Recognition of a bacterial DUF302 protein by a designed minibinder

The target was a bacterial protein containing a DUF302 domain. Its binding site was largely helical, with methionine, isoleucine, leucine and valine side chains lying alongside several lysines.

Target sequence: MRKYLSILAGLLFAGVVLAQKGANNMNNQASKFSVDETMGRIEQILQKMDIPVFAKFDHQKNAEEVGLDLRPNQVIVFGSPKVGTKLMQENPAISIELPLKISVWEDKNGKVWTSFPQMEHLASEYGLEKEPVIGKMQELLEKIVNQSTDNNK

Starting binder, 65 residues: DDLDPEVEKEIQALTLEILVGEEDEEAKKAIEFIKNTDDIEEARKEFREFVRNYLKEQGLPYYGQ

Here is the predicted structure of the unmutated complex.
Amino acid sequence: MRKYLSILAGLLFAGVVLAQKGANNMNNQASKFSVDETMGRIEQILQKMDIPVFAKFDHQKNAEEVGLDLRPNQVIVFGSPKVGTKLMQENPAISIELPLKISVWEDKNGKVWTSFPQMEHLASEYGLEKEPVIGKMQELLEKIVNQSTDNNK
Amino acid sequence: DDLDPEVEKEIQALTLEILVGEEDEEAKKAIEFIKNTDDIEEARKEFREFVRNYLKEQGLPYYGQ
């Protein structure tokens, strides 16, 4: 009886931790700012770090151009040519996942979120999850998002 | 809003580790300088000069100031 309680307690704790990582394969973090302001804060950090921005997409504006309604939703595409090339040399198929992207969007309740893929999971689809740079990219994305959403500890 | 200087230095160090890899000796020196200085302007200068020189050696454009 006692050893089953210890096992059950351990399993319950592990289950809670896994559930807090977010469903599926994404990091989703709430922002205290509007979509536009959050995007601007991300862009400012990327510029300070000399990280190229390749594209920005305004999905709400694109929806309006075809007569459809969408809440604010934007994507910023950025990266480093060296890092992308090194990963693609190991497995060229990862090219569809690069460059890195962050999505900033407003939900039906007016709450603003940032989203990016959990890098270990994304890389695991290509057998690259153990590459040291994957962990560093995850950490960088987390810090950018934390600073851009005012959840910076 | 400006970044907390300690957080900015952490991001600078991560950026260099990603850009060149942890085994590059010049990157290690720049990272150590950035982490140990109390003067954010000196950290920014070291970071910009390292990135500028690295991109020049790779034949890539420099976007920072």

The binder's first helix lay against target Met49, Ile51, Val83 and Leu140 and formed salt bridges with Lys136 and Lys143. Its third helix and the following loop met the target around Asp50, Pro52 and Lys82. All structures and changes in binding described here were computed, not measured. Each mutant was compared with its parent, the best design up to that point.

1. Carrying Asp2→Asn, the binder was predicted to bind better than the parent. In the N-terminal loop, Asp2 had formed a salt bridge with target Lys48, whereas the neutral asparagine only grazed target Arg41 and Gln147. Farther along, binder Leu14 gained packing against target Lys136 and Leu140, so the benefit may have come from a different seating of the first helix. This mutant became the parent.

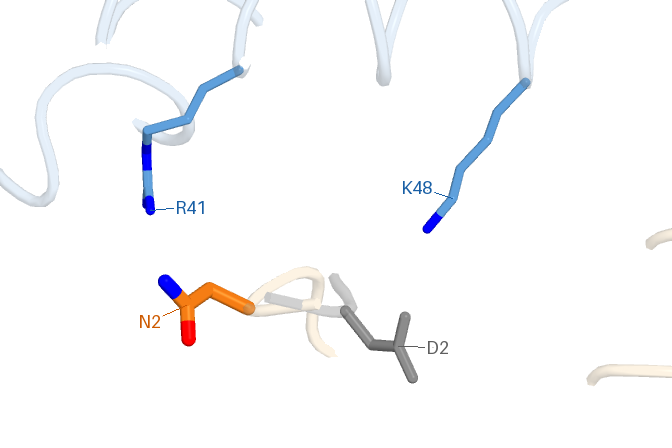
Asp2→Asn, with the old side chain in gray, the new one in orange, and target Arg41 and Lys48 in blue. Dashes in these pictures mark polar contacts in a single prediction; some don't hold up in repeat predictions, and the text doesn't count them.

2. Taken alone, Glu22→Asp gave a mutant expected to bind about as tightly as the parent. Shortening this loop residue preserved its charge and exchanged a glancing contact with target Pro132 for an equally marginal one with Lys136. The mutation was not kept.

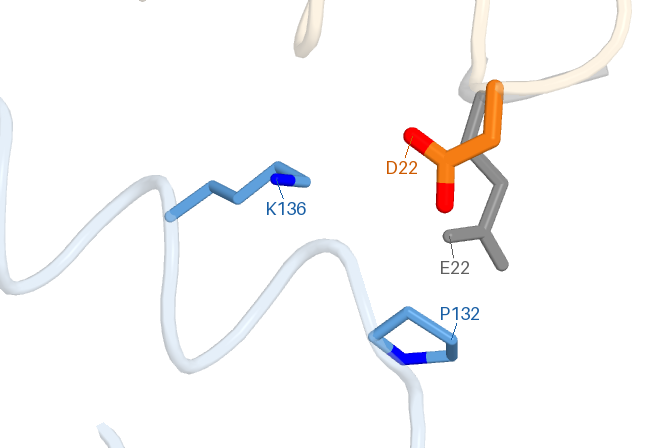
Glu22→Asp, with target Pro132 and Lys136.

3. Glu8→Leu: a far worse binder in the prediction. Glu8, on the first helix, had only brushed target Lys48 and Met49, yet the leucine mutant could not be placed reliably on the target. Such slight contacts did not explain so large a loss.

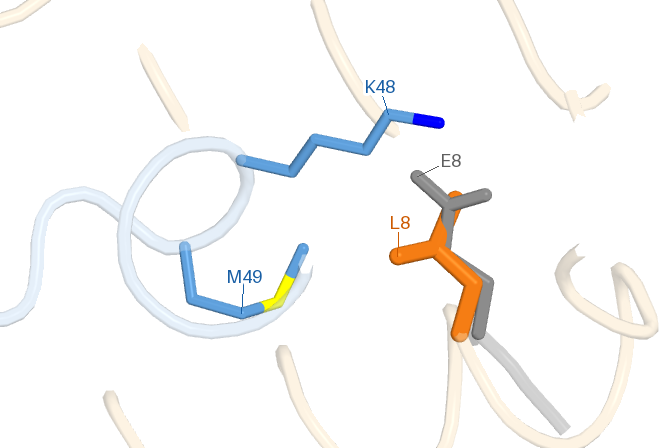
Glu8→Leu, with target Lys48 and Met49.

4. With Glu8→Tyr, the binder was predicted to bind far worse than the parent. The aromatic replacement likewise left no dependable model of the complex. Both mutations removed a negative charge near target Lys48, suggesting that a loose electrostatic attraction, or simply a well-solvated side chain, mattered here. Glu8 was retained.

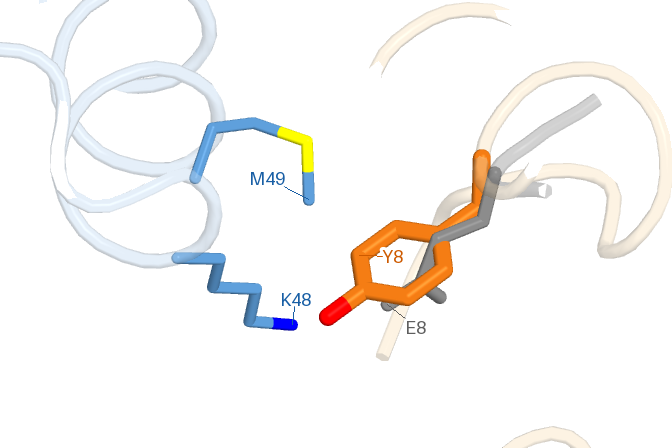
Glu8→Tyr, with target Lys48 and Met49.

5. On its own, Glu10→Asp was expected to loosen binding. The shorter acid on the first helix kept the salt bridge to target Lys143 and also packed against it. Binder Asp1 gained a backbone hydrogen bond to target Gln44, and binder Val51 met target Asp50, but binder Leu60 and Tyr63 lost their respective contacts with target Lys82 and Pro81. Holding the bridge with a shorter side chain may have shifted the binder at the expense of its C-terminal loop. The parent stood.

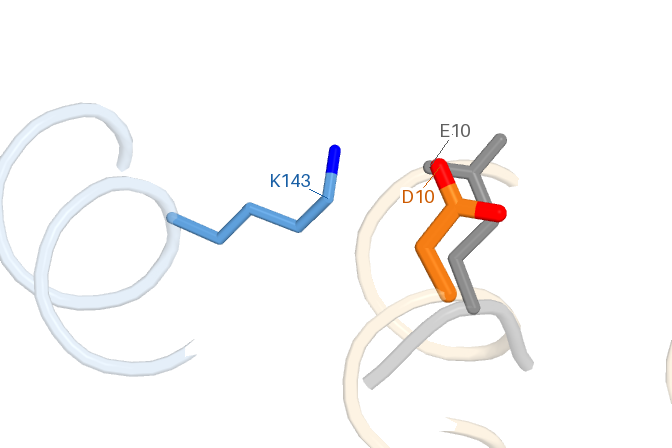
Glu10→Asp, with target Lys143.

6. Ile18→Glu: much weaker predicted binding. From the first helix, Ile18 had nestled among target Val83, Val133, Lys136 and Leu140, and the mutant had no well-defined bound position. The likely cause was the cost of stripping water from a carboxylate in a mostly nonpolar patch. Isoleucine was kept.

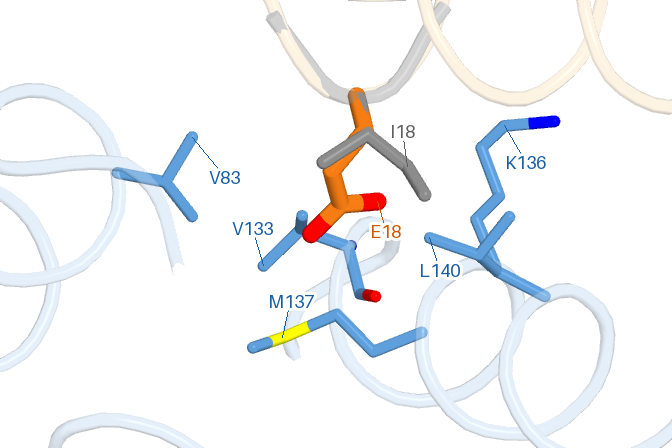
Ile18→Glu, superimposed on the parent's pose, with target Val83, Val133, Lys136, Met137 and Leu140.

7. Bearing Leu14→Arg, the binder was computed to bind far worse than the parent. Leu14, a helical turn from Ile18, had rested against target Lys136, Glu139, Leu140 and Lys143. With arginine, no convincing complex emerged. Lysines offer hydrocarbon stems on which a leucine can pack, but their charged tips would probably repel an arginine, even with Glu139 nearby. The mutation was discarded.

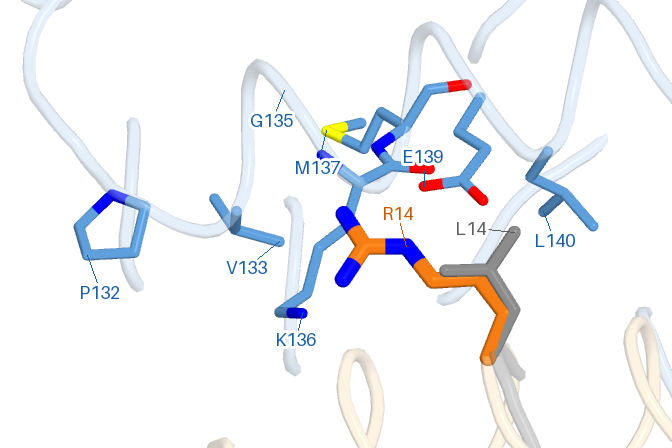
Leu14→Arg, superimposed on the parent's pose, with target residues including Lys136, Met137, Glu139 and Leu140.

8. By itself, Ile11→Met was expected to tighten binding. Isoleucine at this first-helix position had touched target Met49 and Lys143. Methionine kept these contacts and also reached target Ile45, Leu140 and Ile144, its longer, unbranched chain apparently filling nonpolar space that isoleucine had left open. Elsewhere, binder Glu22 gained packing against target Lys136, as did binder Phe47 against target Asp50. The Asp2→Asn/Ile11→Met mutant became the parent.

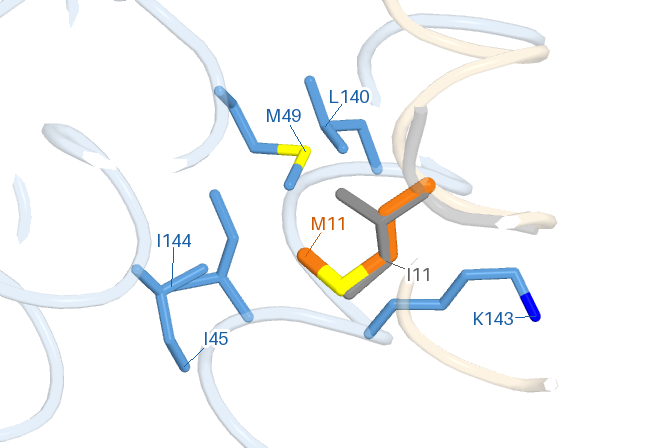
Ile11→Met, with target Ile45, Met49, Leu140, Lys143 and Ile144.

9. Gln12→Leu: no appreciable change in predicted binding. Either side chain lay against target Met49 from the first helix, while in the mutant the neighboring binder Met11 lost contact with target Ile45. Greater hydrophobicity brought no net benefit, and glutamine stayed.

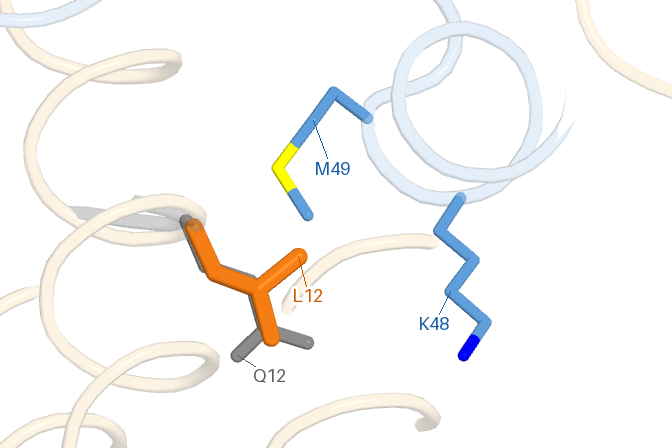
Gln12→Leu, with target Lys48 and Met49.

10. Carrying Asp4→Thr, the binder was predicted to bind much like the parent. Neither residue at this loop position held a steady contact with the target. Binder Asn2 gained packing against target Ile45 and a backbone hydrogen bond to target Asn152, while binder Tyr63 parted from target Pro81. These shifts may have offset one another, and the mutation was not adopted.

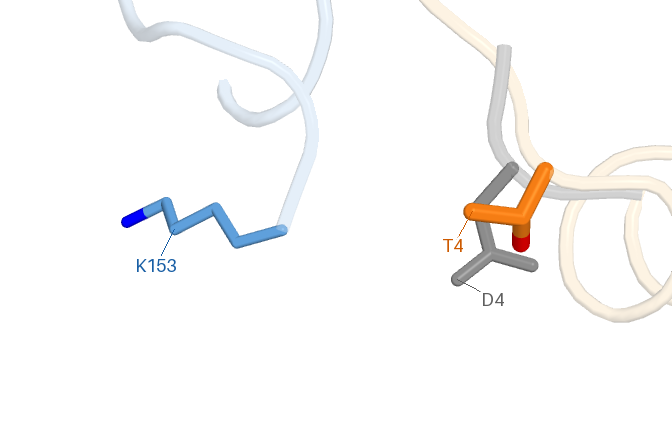
Asp4→Thr, with target Lys153.

11. Taken alone, Leu3→Glu gave a mutant expected to bind less tightly than the parent. Leu3 had packed the N-terminal loop against target Ile45 and Gln147. Glutamate instead formed a salt bridge with target Lys48, and binder Glu10 gained packing against target Lys143. Ion pairs compete with water, and this one seemingly did not repay the lost nonpolar contact. Leucine remained.

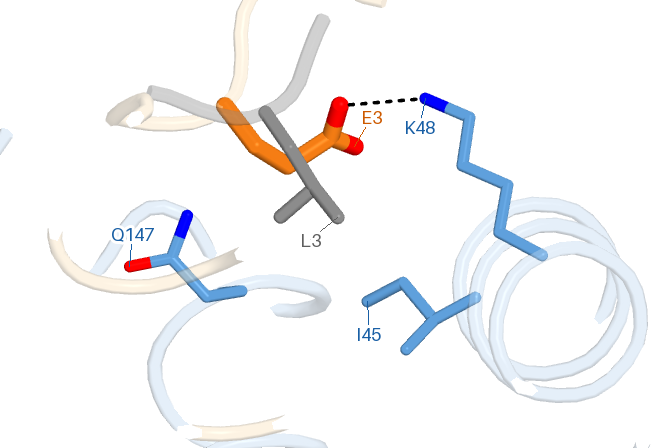
Leu3→Glu, with target Ile45, Lys48 and Gln147.

12. Phe47→Val: a far poorer binder by prediction. The ring had extended from the third helix to target Met49 and Asp50, and without it the binder's placement became uncertain. Valine was probably too short to span the gap and may also have weakened the packing between the binder's own helices. The parent was unchanged.

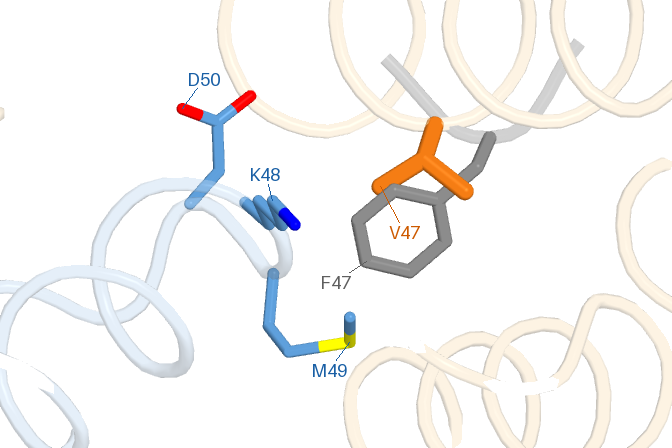
Phe47→Val, with target Lys48, Met49 and Asp50.

13. With Leu14→Lys, the binder was computed to bind far worse than the parent. Leucine's fit against target Lys136, Glu139, Leu140 and Lys143 gave way to no reliable arrangement. Lysine thus behaved like arginine, supporting the inference that a long, positively charged side chain was unsuited to a nonpolar spot between target lysines. Leu14 was again retained.

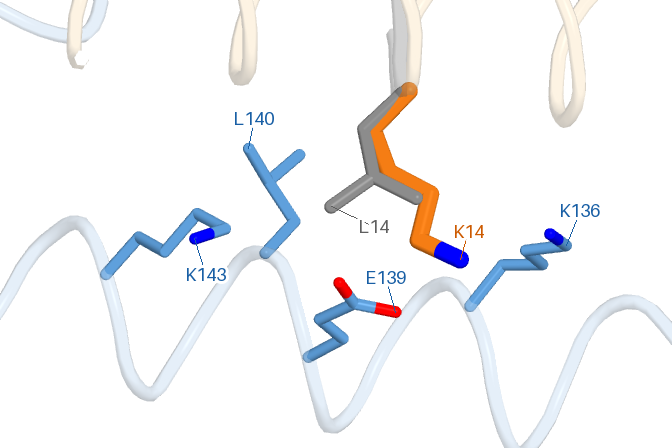
Leu14→Lys, superimposed on the parent's pose, with target Lys136, Glu139, Leu140 and Lys143.

14. On its own, Ala27→Leu was expected to strengthen binding. The position lay on the second helix, where neither side chain made lasting contact with the target. Binder Val20 gained a backbone hydrogen bond to target Lys82, while binder Glu22 lost both its packing and its salt bridge with target Lys136. The effect was presumably indirect, perhaps through altered packing within the binder, although the contacts did not settle the cause. The mutation was carried forward.

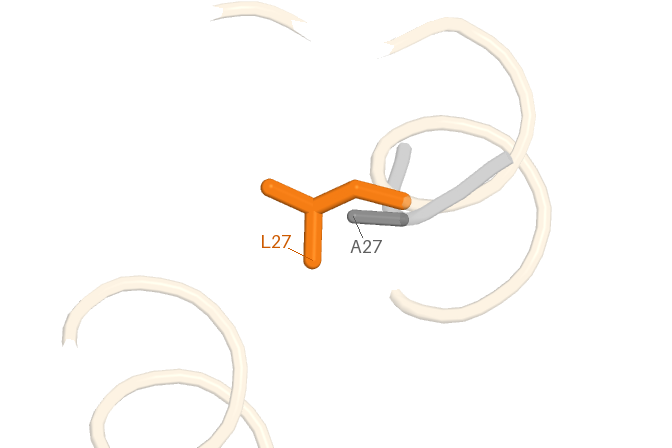
Ala27→Leu, with no target residue near enough to be drawn.

15. Met11→Trp: a steep fall in predicted binding. Methionine had threaded among target Ile45, Met49, Leu140, Lys143 and Ile144, but tryptophan yielded no trustworthy bound structure. A hollow that accepted isoleucine and favored methionine was probably too tight for a broad, rigid indole ring. Met11 was kept.

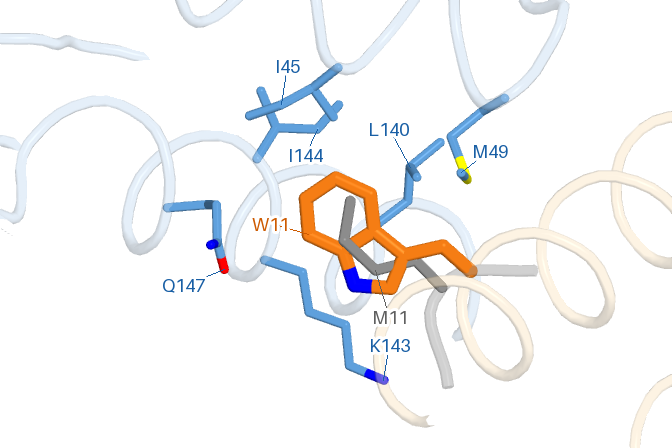
Met11→Trp, with target Ile45, Met49, Leu140, Lys143, Ile144 and Gln147.

16. Carrying Asn2→Asp, the binder was predicted to bind about as well as the parent. Asn2 had been only in light contact with target Gln44 and Lys48, and aspartate restored the original salt bridge to Lys48. The earlier advantage of asparagine therefore seemed to depend on the rest of the sequence. The reversion was not adopted.

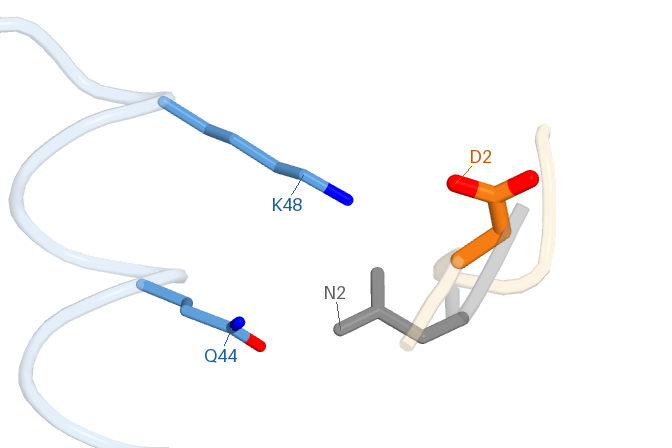
Asn2→Asp, with target Gln44 and Lys48.

The best design overall was Asp2→Asn/Ile11→Met/Ala27→Leu. It was predicted to bind far better than the starting binder, and its interface was modelled with confidence.

Final sequence: DNLDPEVEKEMQALTLEILVGEEDEELKKAIEFIKNTDDIEEARKEFREFVRNYLKEQGLPYYGQ

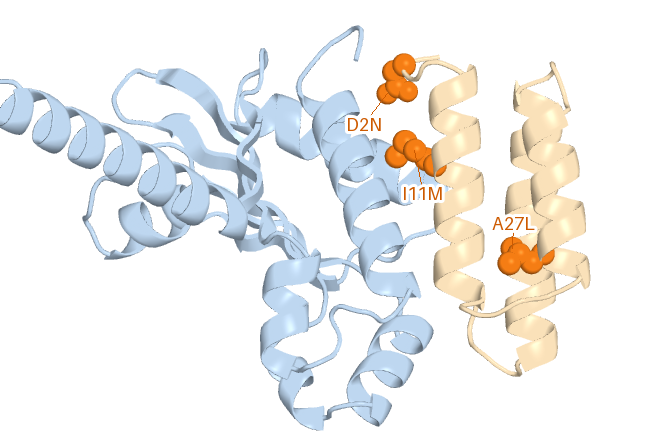
The final complex, with the target in pale blue, the binder in pale orange, and the side chains introduced by Asp2→Asn/Ile11→Met/Ala27→Leu as orange spheres.

Against this target, the predictions favored a nonpolar ridge along the binder's first helix, with flexible methionine at position 11, leucine at 14 and isoleucine at 18, all converging around target Leu140. Supporting it were binder Leu3 against target Ile45 and the large ring of binder Phe47 against target Met49 and Asp50. At the edges, glutamate was preferred at binder position 8, near target Lys48, and at position 10, paired with target Lys143. Away from the interface, leucine fared better than alanine at binder position 27. In the final model, binder Tyr54, Tyr62 and Tyr63 also engaged target Lys82, Asp50 and Pro52, respectively, though no mutation tested their importance.

The predictions disfavored positive charge at binder position 14, negative charge at 3 or 18, a bulky ring at 11, leucine or tyrosine at 8, and shorter side chains at 10 or 47. Adding a salt bridge to target Lys48 brought no predicted gain, and it was a poor exchange for well-fitted nonpolar packing.